The starting design is an antibody Fv set against the RNA chaperone Hfq from Armatimonas.

Target sequence: MDFGPSRDRMPTIQLSSAAMIRLRDEHATLAFLLVNGQTLTGQVKWFDDFTINVLTTEGREITLQKHAVIYYHVA

Starting design: VH: EVQLVESGGGLVKPGGSLKLSCAASGFTFSLFLMSWVRQSPEKRLEWVATIIVGIGRAYYPDSVKGRFTISRDNAKNTLYLQMSSLRSDDTAIYYCTRDLPFTLALAYWGQGTILTVSS VL: DIVVTQSPKFMSTSAGDRVSITCKARQDIYTLFNWYQQKPGQSPKLLIYRASSRYTGVPDRFTGSGSGTDFTLTISSVQSEDVADYFCQQSLNIQTTFGAGTKLELK

Predicted starting complex, target first:
């Protein structure tokens, strides 16, 4: 076999966790468009593989399931 | 060039049904949420339906919920609005719209198709 | 639904004047607010999105401002081609709503 061990560079991957960590650490106010059509606005307190904990602008802590978010952006 | 062309409007009696179509071109149709917005004879704009990407969940205001159904055929680049139990206050120009992504701002509008509900 | 109140309903002005149209939302919508122009016989056209960003091709005389509940569209020097209806829109939610509109005329 004459296939040398070239490192095929993996495609550049934008990791959602890295973006979320940055936004959390910046205390960014985010707008989450949810599957019920409503927007939740607040700052990420913590998140894991499946959930995002948000301190809402009204002062409540709400834990979102990631699959219930259509998209999010800085508000 | 993004183009949206509505068709299927007409005169319908109260209680009737009608299906509108919107032919889309100039963009990758399957990647965008699509909406219908209507304009009354008094010029009032009202959002009436949105269908999102992926699972294709549909959203409606209470004024049309249960009577209108938005759908899409991504293979034909076509958006639909099935309307039933029509009333005189459904009389309007119906616009097919596409947003500027992540804003819900309606950057593209078709020319509209007219629905008149009258006895 | 989030009620948006637009004023004035009618505006009659002279070419070159500065005019402002206001919209008020009944709850905080941050900057998720848009403005449209509709000339006679035409479909609406997006002017301003996210409160203050001009859409492509929109002249500099159109300025959007505000955040939270109070939003303003300003035309710094009205031109004859600006005769139109103007509408605001809250886009916080998919369940979006429009202001009732403002008809701008020249004297």
């Amino acid at each position: 076999m004459d296939f040398g061990p070239s490192r095929d560079r993996m495609p550049t991957i934008q990791l959602s966790s890295a973006a979320m960590i940055r936004l959390r650490d910046e205390h960014a106010t985010l707008a989450f468009l949810l599957v019920n059509g409503q927007t939740l606005t607040g700052q990420v307190k913590w998140f894991d593989d499946f959930t995002i904990n948000v301190l809402t602008t009204e002062g409540r802590e709400i834990t979102l399931q990631k699959h219930a978010v259509i998209y999010y952006h800085v508000a | 060039e993004v183009q949206l062309v509505e068709s299927g409007g007409g005169l319908v009696k109260p209680g009737g049904s009608l299906k509108l179509s919107c032919a889309a071109s100039g963009f990758t149709f399957s990647l965008f949420l699509m909406s219908w917005v209507r304009q009354s004879p008094e010029k009032r704009l009202e959002w009436v339906a949105t269908i999102i990407v992926g699972i294709g969940r549909a959203y409606y205001p209470d004024s049309v919920k249960g009577r209108f159904t938005i759908s899409r055929d991504n293979a034909k680049n076509t958006l639909y609005l099935q309307m039933s139990s029509l009333r005189s206050d459904d009389t309007a120009i119906y616009y097919c719209t596409r947003d500027l992504p992540f804003t819900l701002a309606l950057a593209y509008w078709g020319q509209g198709t007219i629905l008149t509900v009258s006895s | 639904d989030i009620v948006v109140t637009q004023s004035p309903k009618f505006m009659s002005t002279s070419a070159g004047d500065r005019v402002s149209i206001t919209c008020k939302a009944r709850q905080d919508i941050y900057t998720l607010f848009n403005w449209y122009q509709q000339k006679p016989g035409q479909s609406p056209k997006l002017l301003i999105y996210r409160a203050s960003s001009r859409y492509t091709g929109v002249p500099d005389r159109f300025t959007g401002s505000g955040s939270g509940t109070d939003f303003t569209l300003t035309i710094s020097s009205v031109q004859s081609e600006d005769v139109a209806d103007y509408f605001c829109q809250q886009s916080l939610n998919i369940q979006t709503t429009f202001g009732a509109g403002t008809k701008l005329e020249l004297k």

Nothing here is measured in a lab: every structure and outcome is a computer prediction. Binder residues carry HC (heavy chain) or LC (light chain), numbered sequentially along each chain; all others belong to Hfq.

LC residues 92 to 95 lie along Hfq's Asn36 to Thr39, where a loop runs into a strand, and HC Tyr59 meets the same loop. HC Ile52 and HC Phe102 rest against Ile70 and Tyr71 on another strand, while LC Tyr30 reaches Thr41 and Thr57.

How is binding affected by phenylalanine in place of HC Leu104, which grazes Tyr71, and glutamine in place of LC Asn93, which hydrogen-bonds to Gln38 and the Thr39 backbone?

Result: Negatively, by prediction. The mutant has no reliable pose, so contacts cannot say whether either larger side chain is responsible.

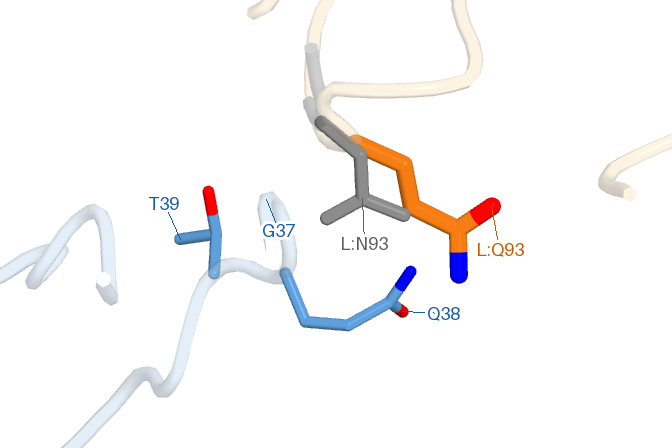
Glutamine in place of LC Asn93, overlaid on the earlier pose near Gly37 to Thr39, with the old side chain gray, the new orange and the target blue. Throughout, dashed lines are the polar contacts of just the one model drawn; some don't hold up in repeat predictions, and the text doesn't count them.

Will binding be worse with tryptophan in place of HC Gly54, which has no stable contact, and tyrosine in place of HC Phe102, which rests on Tyr71?

Result: No, it is predicted to be better, and this becomes the best design so far. The tryptophan covers Ile70, the tyrosine keeps Tyr71, and LC Arg50 gains a hydrogen bond to His73. Burying the hydrophobic Ile70 may help, though neither edit is tested alone.

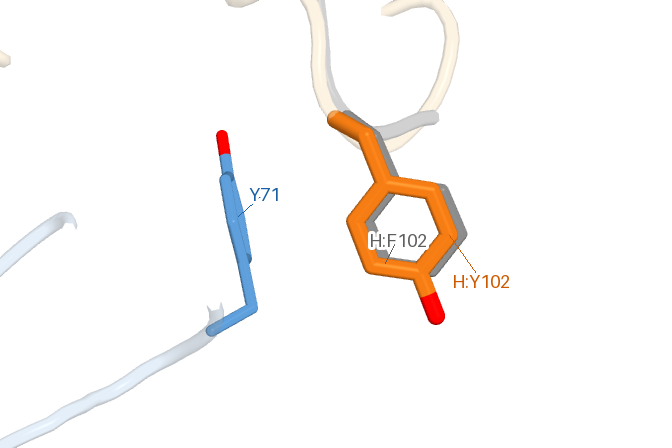
Tyrosine in place of HC Phe102, beside Tyr71.

HC Leu33 brushes Hfq's Leu33 and Tyr71, LC Asn93 bonds to Gln38 and Thr39, and LC Gln95 now only skims Gly37. Does serine in place of each of the first two, with arginine in place of LC Gln95, raise, lower or preserve binding?

Result: It lowers predicted binding sharply. No dependable pose emerges; serine may be too short for the asparagine's hydrogen bonds, but all three edits are suspects.

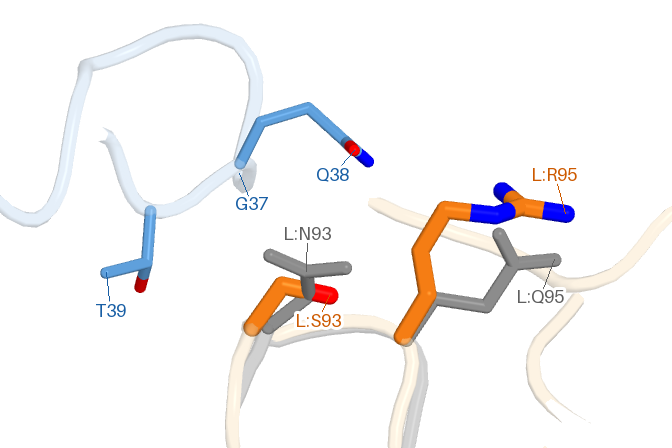
Serine in place of LC Asn93 and arginine in place of LC Gln95, overlaid on the earlier pose near Gly37 to Thr39.

HC Tyr59 lies over Val35 to Gly37 and hydrogen-bonds to the Val35 backbone. Would serine in its place, with tyrosine in place of LC Asn93 beside Gln38 and Thr39, destabilise the complex?

Result: Yes, severe destabilisation is predicted, and the mutant cannot be placed with confidence. Removing one ring and crowding in another plausibly spoils the fit around this loop.

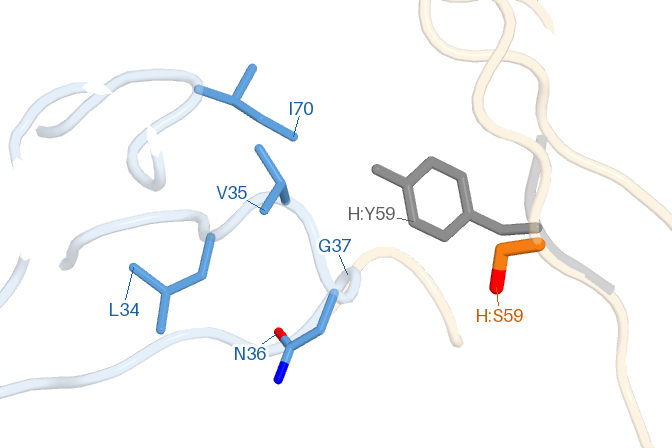
Serine in place of HC Tyr59, overlaid on the earlier pose near Val35 to Gly37.

HC Leu31 has no lasting contact, HC Leu33 brushes Hfq's Leu33 and Tyr71, and LC Asn93 bonds to Gln38 and Thr39. What is the impact of glutamine, isoleucine and histidine in their respective places?

Result: Positive, by prediction, and all three are carried forward. The pose shifts: the glutamine meets Arg9 and Pro11, and HC Trp54 also reaches Pro11. The isoleucine's contacts stay light. The histidine loses the Gln38 hydrogen bond but lies against Gln38 and Thr39, keeping the backbone bond, which may be the more important one.

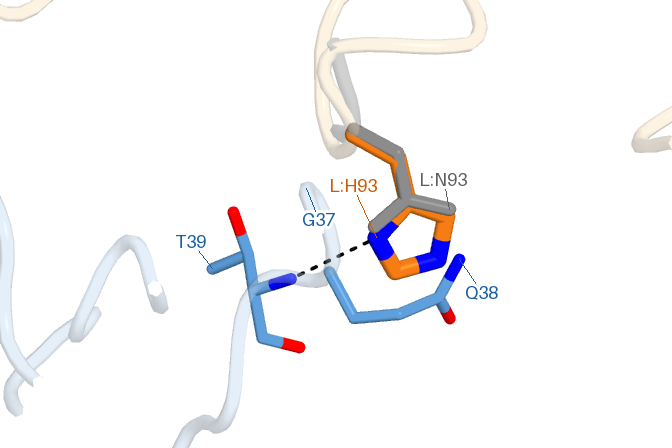
Histidine in place of LC Asn93 near Gly37 to Thr39, with the old binder overlaid on the new pose.

Will binding suffer with arginine in place of HC Phe32, which rests on Asp8 and Arg9, and glutamate in place of LC Tyr30, which hydrogen-bonds to Thr41 and Thr57?

Result: No, predicted binding is about equal, and the edits are not kept. In a shifted pose, the arginine grazes Phe3 and the glutamate holds only Thr41. A bond from LC Gln95 to the Asn36 backbone may offset the losses.

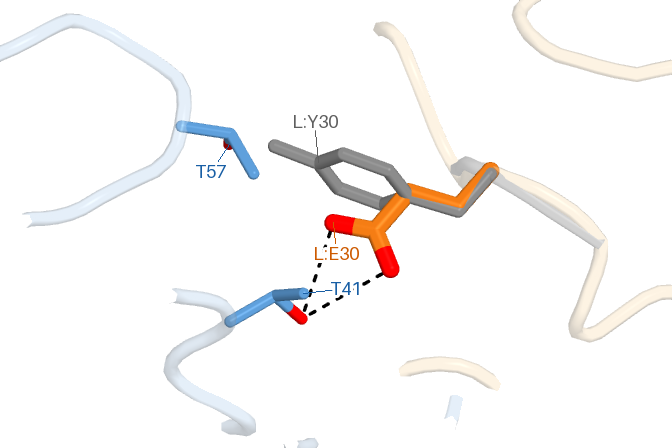
Glutamate in place of LC Tyr30 near Thr41 and Thr57, with the old binder overlaid on the new pose.

HC Tyr102 touches Phe3, Ile13 and Tyr71, its backbone bonding to His73, while LC Leu92 sits against Thr39. Do arginine in place of HC Tyr102 and serine in place of LC Leu92 raise, lower or preserve binding?

Result: They lower predicted binding. The arginine retains only Tyr71, and the serine keeps a backbone bond to Thr39 without the packing. Reduced nonpolar contact is a likely cause.

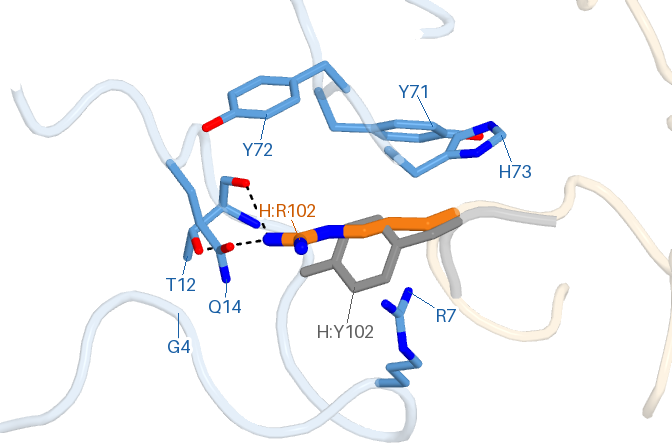
Arginine in place of HC Tyr102, near Tyr71 to His73.

HC Gln31 touches Arg9 and Pro11, HC Tyr59 holds the Val35 loop, and HC Leu104 now leans on Hfq's Leu33. Would isoleucine in place of all three destabilise the complex?

Result: Yes, greatly, as modelled. HC Ile31 finds Met10 and the HC Ile104 backbone bonds to Tyr71, but HC Ile59 only skims the loop. Lacking a ring and hydroxyl, it loses the Val35 bond and packing, probably part of the cost.

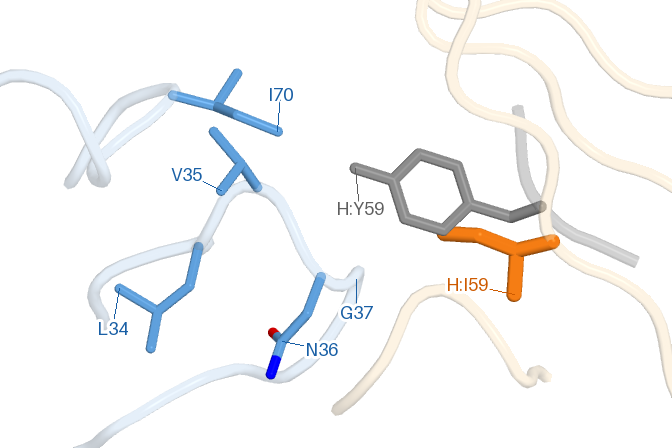
Isoleucine in place of HC Tyr59, near Val35 to Gly37.

What is the effect of valine in place of HC Ile33, which brushes Hfq's Leu33 and Tyr71, and phenylalanine in place of HC Leu104, which leans on that same leucine?

Result: Strongly negative, by prediction. The valine loses contact, the phenylalanine still meets Hfq's Leu33, and HC Trp54 trades Pro11 for Tyr71. These modest changes do not explain so large a drop.

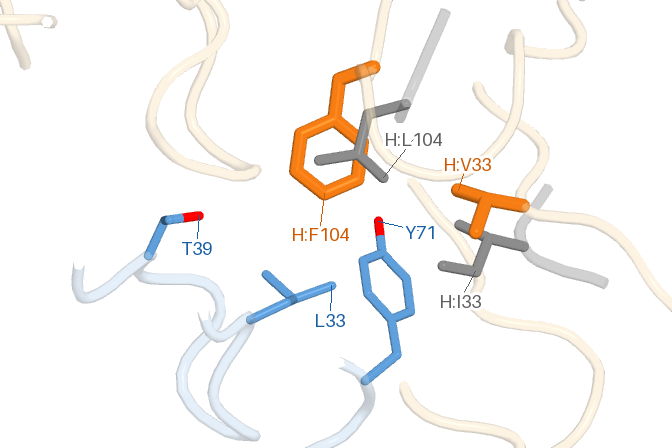
Phenylalanine in place of HC Leu104 and valine in place of HC Ile33, near Hfq's Leu33, Thr39 and Tyr71.

Will binding weaken with tryptophan in place of HC Leu100, which touches Pro5, and asparagine in place of LC Thr31, which grazes Ala75?

Result: No, it is expected to be about equal, and neither edit is kept. Both contacts persist, so the larger ring seems to add little.

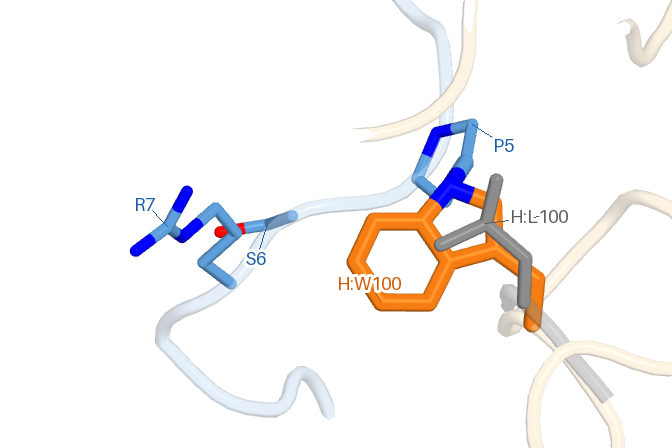
Tryptophan in place of HC Leu100, near Pro5 to Arg7.

HC Gln31 touches Arg9 and Pro11, and HC Phe32 touches Asp8 and Arg9. Do alanine and tyrosine in their respective places raise, lower or preserve binding?

Result: They roughly preserve predicted binding, and the best design so far stands. Neither new residue makes a stable contact, suggesting that this N-terminal stretch of Hfq contributes little.

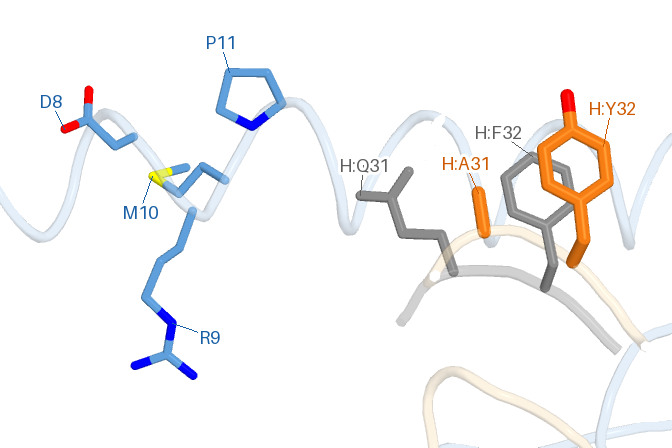
Alanine in place of HC Gln31 and tyrosine in place of HC Phe32, near Asp8 to Pro11.

Would the complex be destabilised by valine in place of HC Ser30, which grazes Pro11, and phenylalanine in place of HC Ile33, which brushes Hfq's Leu33 and Tyr71?

Result: No, computed stability stays about the same, and the edits are dropped. The valine makes no lasting contact. The phenylalanine presses on Hfq's Leu33 and Tyr71, but HC Trp54 leaves Pro11 and Ile70, perhaps cancelling the gain.

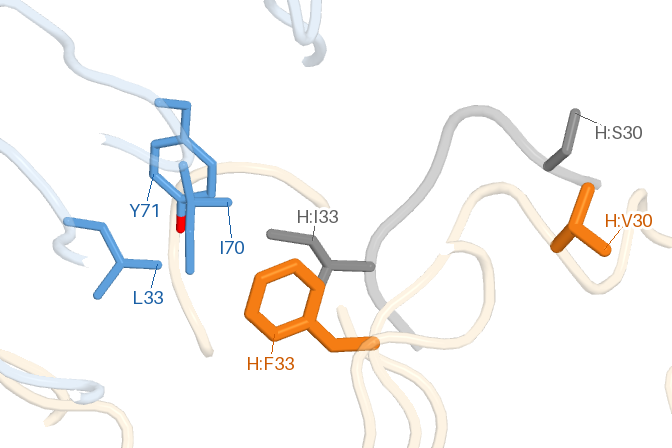
Phenylalanine in place of HC Ile33 and valine in place of HC Ser30, with Hfq's Leu33, Ile70 and Tyr71.

How is binding affected by glutamine in place of LC His93, which lies against Gln38 and Thr39, and arginine in place of LC Gln95, which skims Gly37 and Gln38?

Result: Negatively, as modelled. The glutamine bonds to Gln38 but loses the Thr39 backbone, and the arginine finds no partner. This again hints that the Thr39 bond matters more.

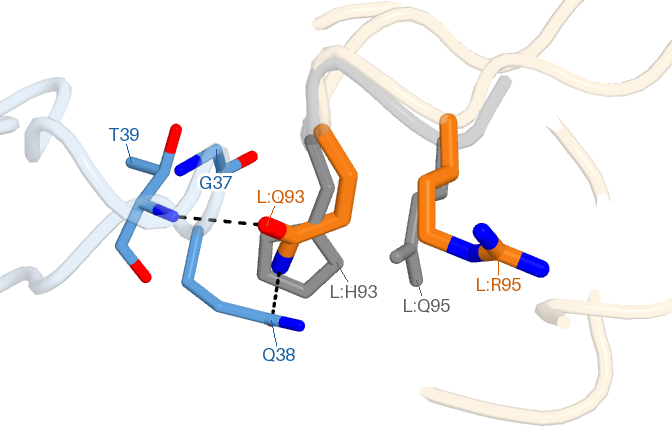
Glutamine in place of LC His93 and arginine in place of LC Gln95, near Gly37 to Thr39.

Will binding be worse with glutamate in place of HC Tyr59, which holds the Val35 loop, and methionine in place of HC Tyr102, which contacts Phe3, Ile13, Tyr71 and His73?

Result: Yes, it is predicted to be far worse. The pose moves, leaving the glutamate only Asn36 and the methionine only Tyr71. Flexible chains probably cannot replace the broad contact of the rings.

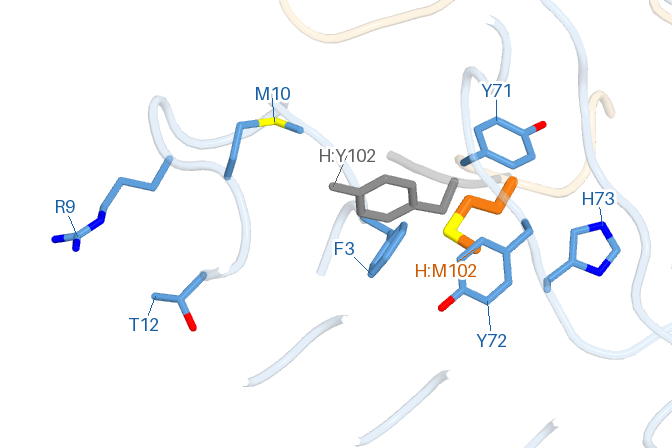
Methionine in place of HC Tyr102, near Phe3, Tyr71 and His73.

Is binding raised, lowered or preserved by valine in place of HC Ile52, which rests on Ile70, and histidine in place of LC Leu32, which grazes His73?

Result: Predicted binding is raised, making this the best design so far. The valine keeps Ile70, and the histidine lightly touches Ala31 and His73. HC Trp54 loses Pro11 and LC Tyr30 its bond to Thr41, so the contacts leave the gain unexplained.

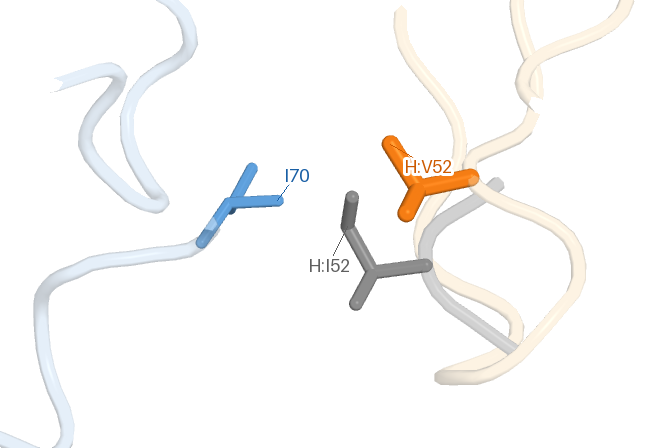
Valine in place of HC Ile52, beside Ile70.

Would the complex be destabilised by arginine in place of HC Ile55, which sits on Ile70, and threonine in place of LC Ser53, which has no stable contact?

Result: Yes, a large loss of stability is predicted. Neither new residue holds the target, the pose shifts, and HC Leu104 leaves Hfq's Leu33. A charged side chain probably suits the nonpolar Ile70 poorly.

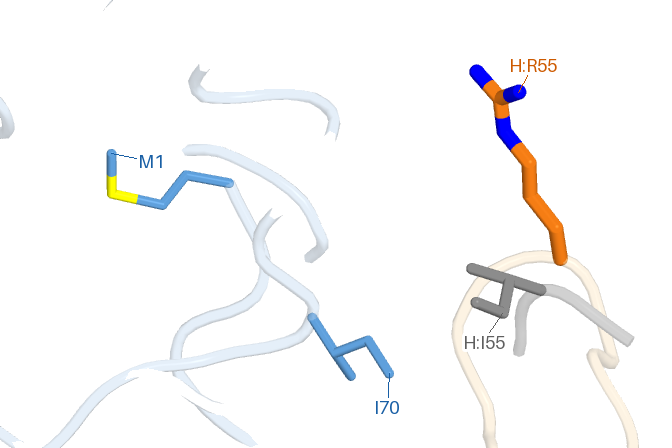
Arginine in place of HC Ile55, near Met1 and Ile70.

HC Trp54 covers Ile70 and Tyr71, HC Tyr102 meets Tyr71 and His73, and LC Leu92 holds Thr39. What is the impact of phenylalanine, glutamate and aspartate in their respective places?

Result: Strongly negative, by prediction, with no trustworthy pose. A smaller ring and two acids, which are costly to bury, plausibly undermine the packing.

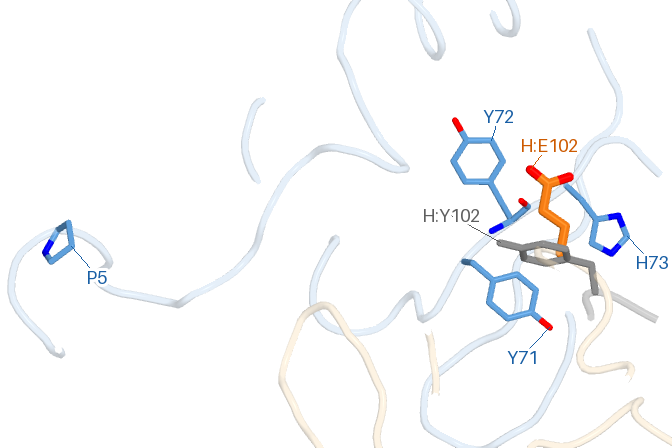
Glutamate in place of HC Tyr102, near Pro5, Tyr71 and His73.

The best design overall carries HC Gln31, HC Ile33, HC Val52, HC Trp54, HC Tyr102, LC His32 and LC His93. It is predicted to bind far better than the start, with moderate confidence in its interface.

Final design: VH: EVQLVESGGGLVKPGGSLKLSCAASGFTFSQFIMSWVRQSPEKRLEWVATIVVWIGRAYYPDSVKGRFTISRDNAKNTLYLQMSSLRSDDTAIYYCTRDLPYTLALAYWGQGTILTVSS VL: DIVVTQSPKFMSTSAGDRVSITCKARQDIYTHFNWYQQKPGQSPKLLIYRASSRYTGVPDRFTGSGSGTDFTLTISSVQSEDVADYFCQQSLHIQTTFGAGTKLELK

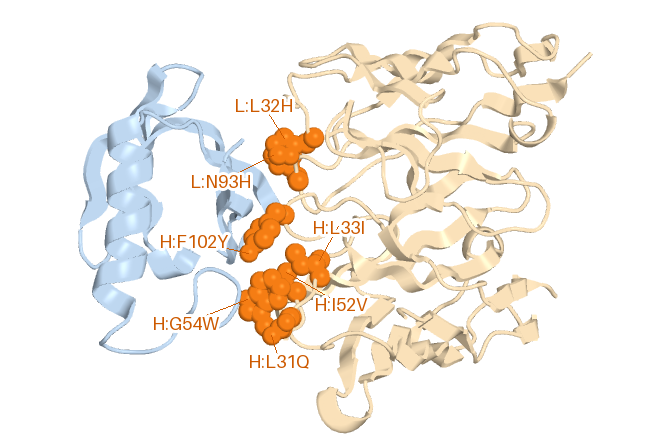
The final complex, with Hfq pale blue, the binder pale orange and side chains that differ from the start as orange spheres.

The predictions favor nonpolar and aromatic cover for Hfq's Leu33, Ile70 and Tyr71: valine at HC 52, tryptophan at HC 54, isoleucine at HC 55, tyrosine at HC 102 and leucine at HC 104. They also favor packing combined with hydrogen bonds along Val35 to Thr39. There, HC Tyr59 bonds to the Val35 backbone and LC His93 to the Thr39 backbone, while LC Leu92 and LC Ile94 bond through their own backbones. Contacts with Hfq's Asp8 to Pro11 appear dispensable.

Because edits always come in groups, individual effects remain inferences. With that caution, the predictions favor keeping the rings at HC 59 and HC 102, avoiding charge at HC 55, LC 92 and LC 95, and avoiding phenylalanine or isoleucine at HC 104 and glutamine, serine or tyrosine at LC 93.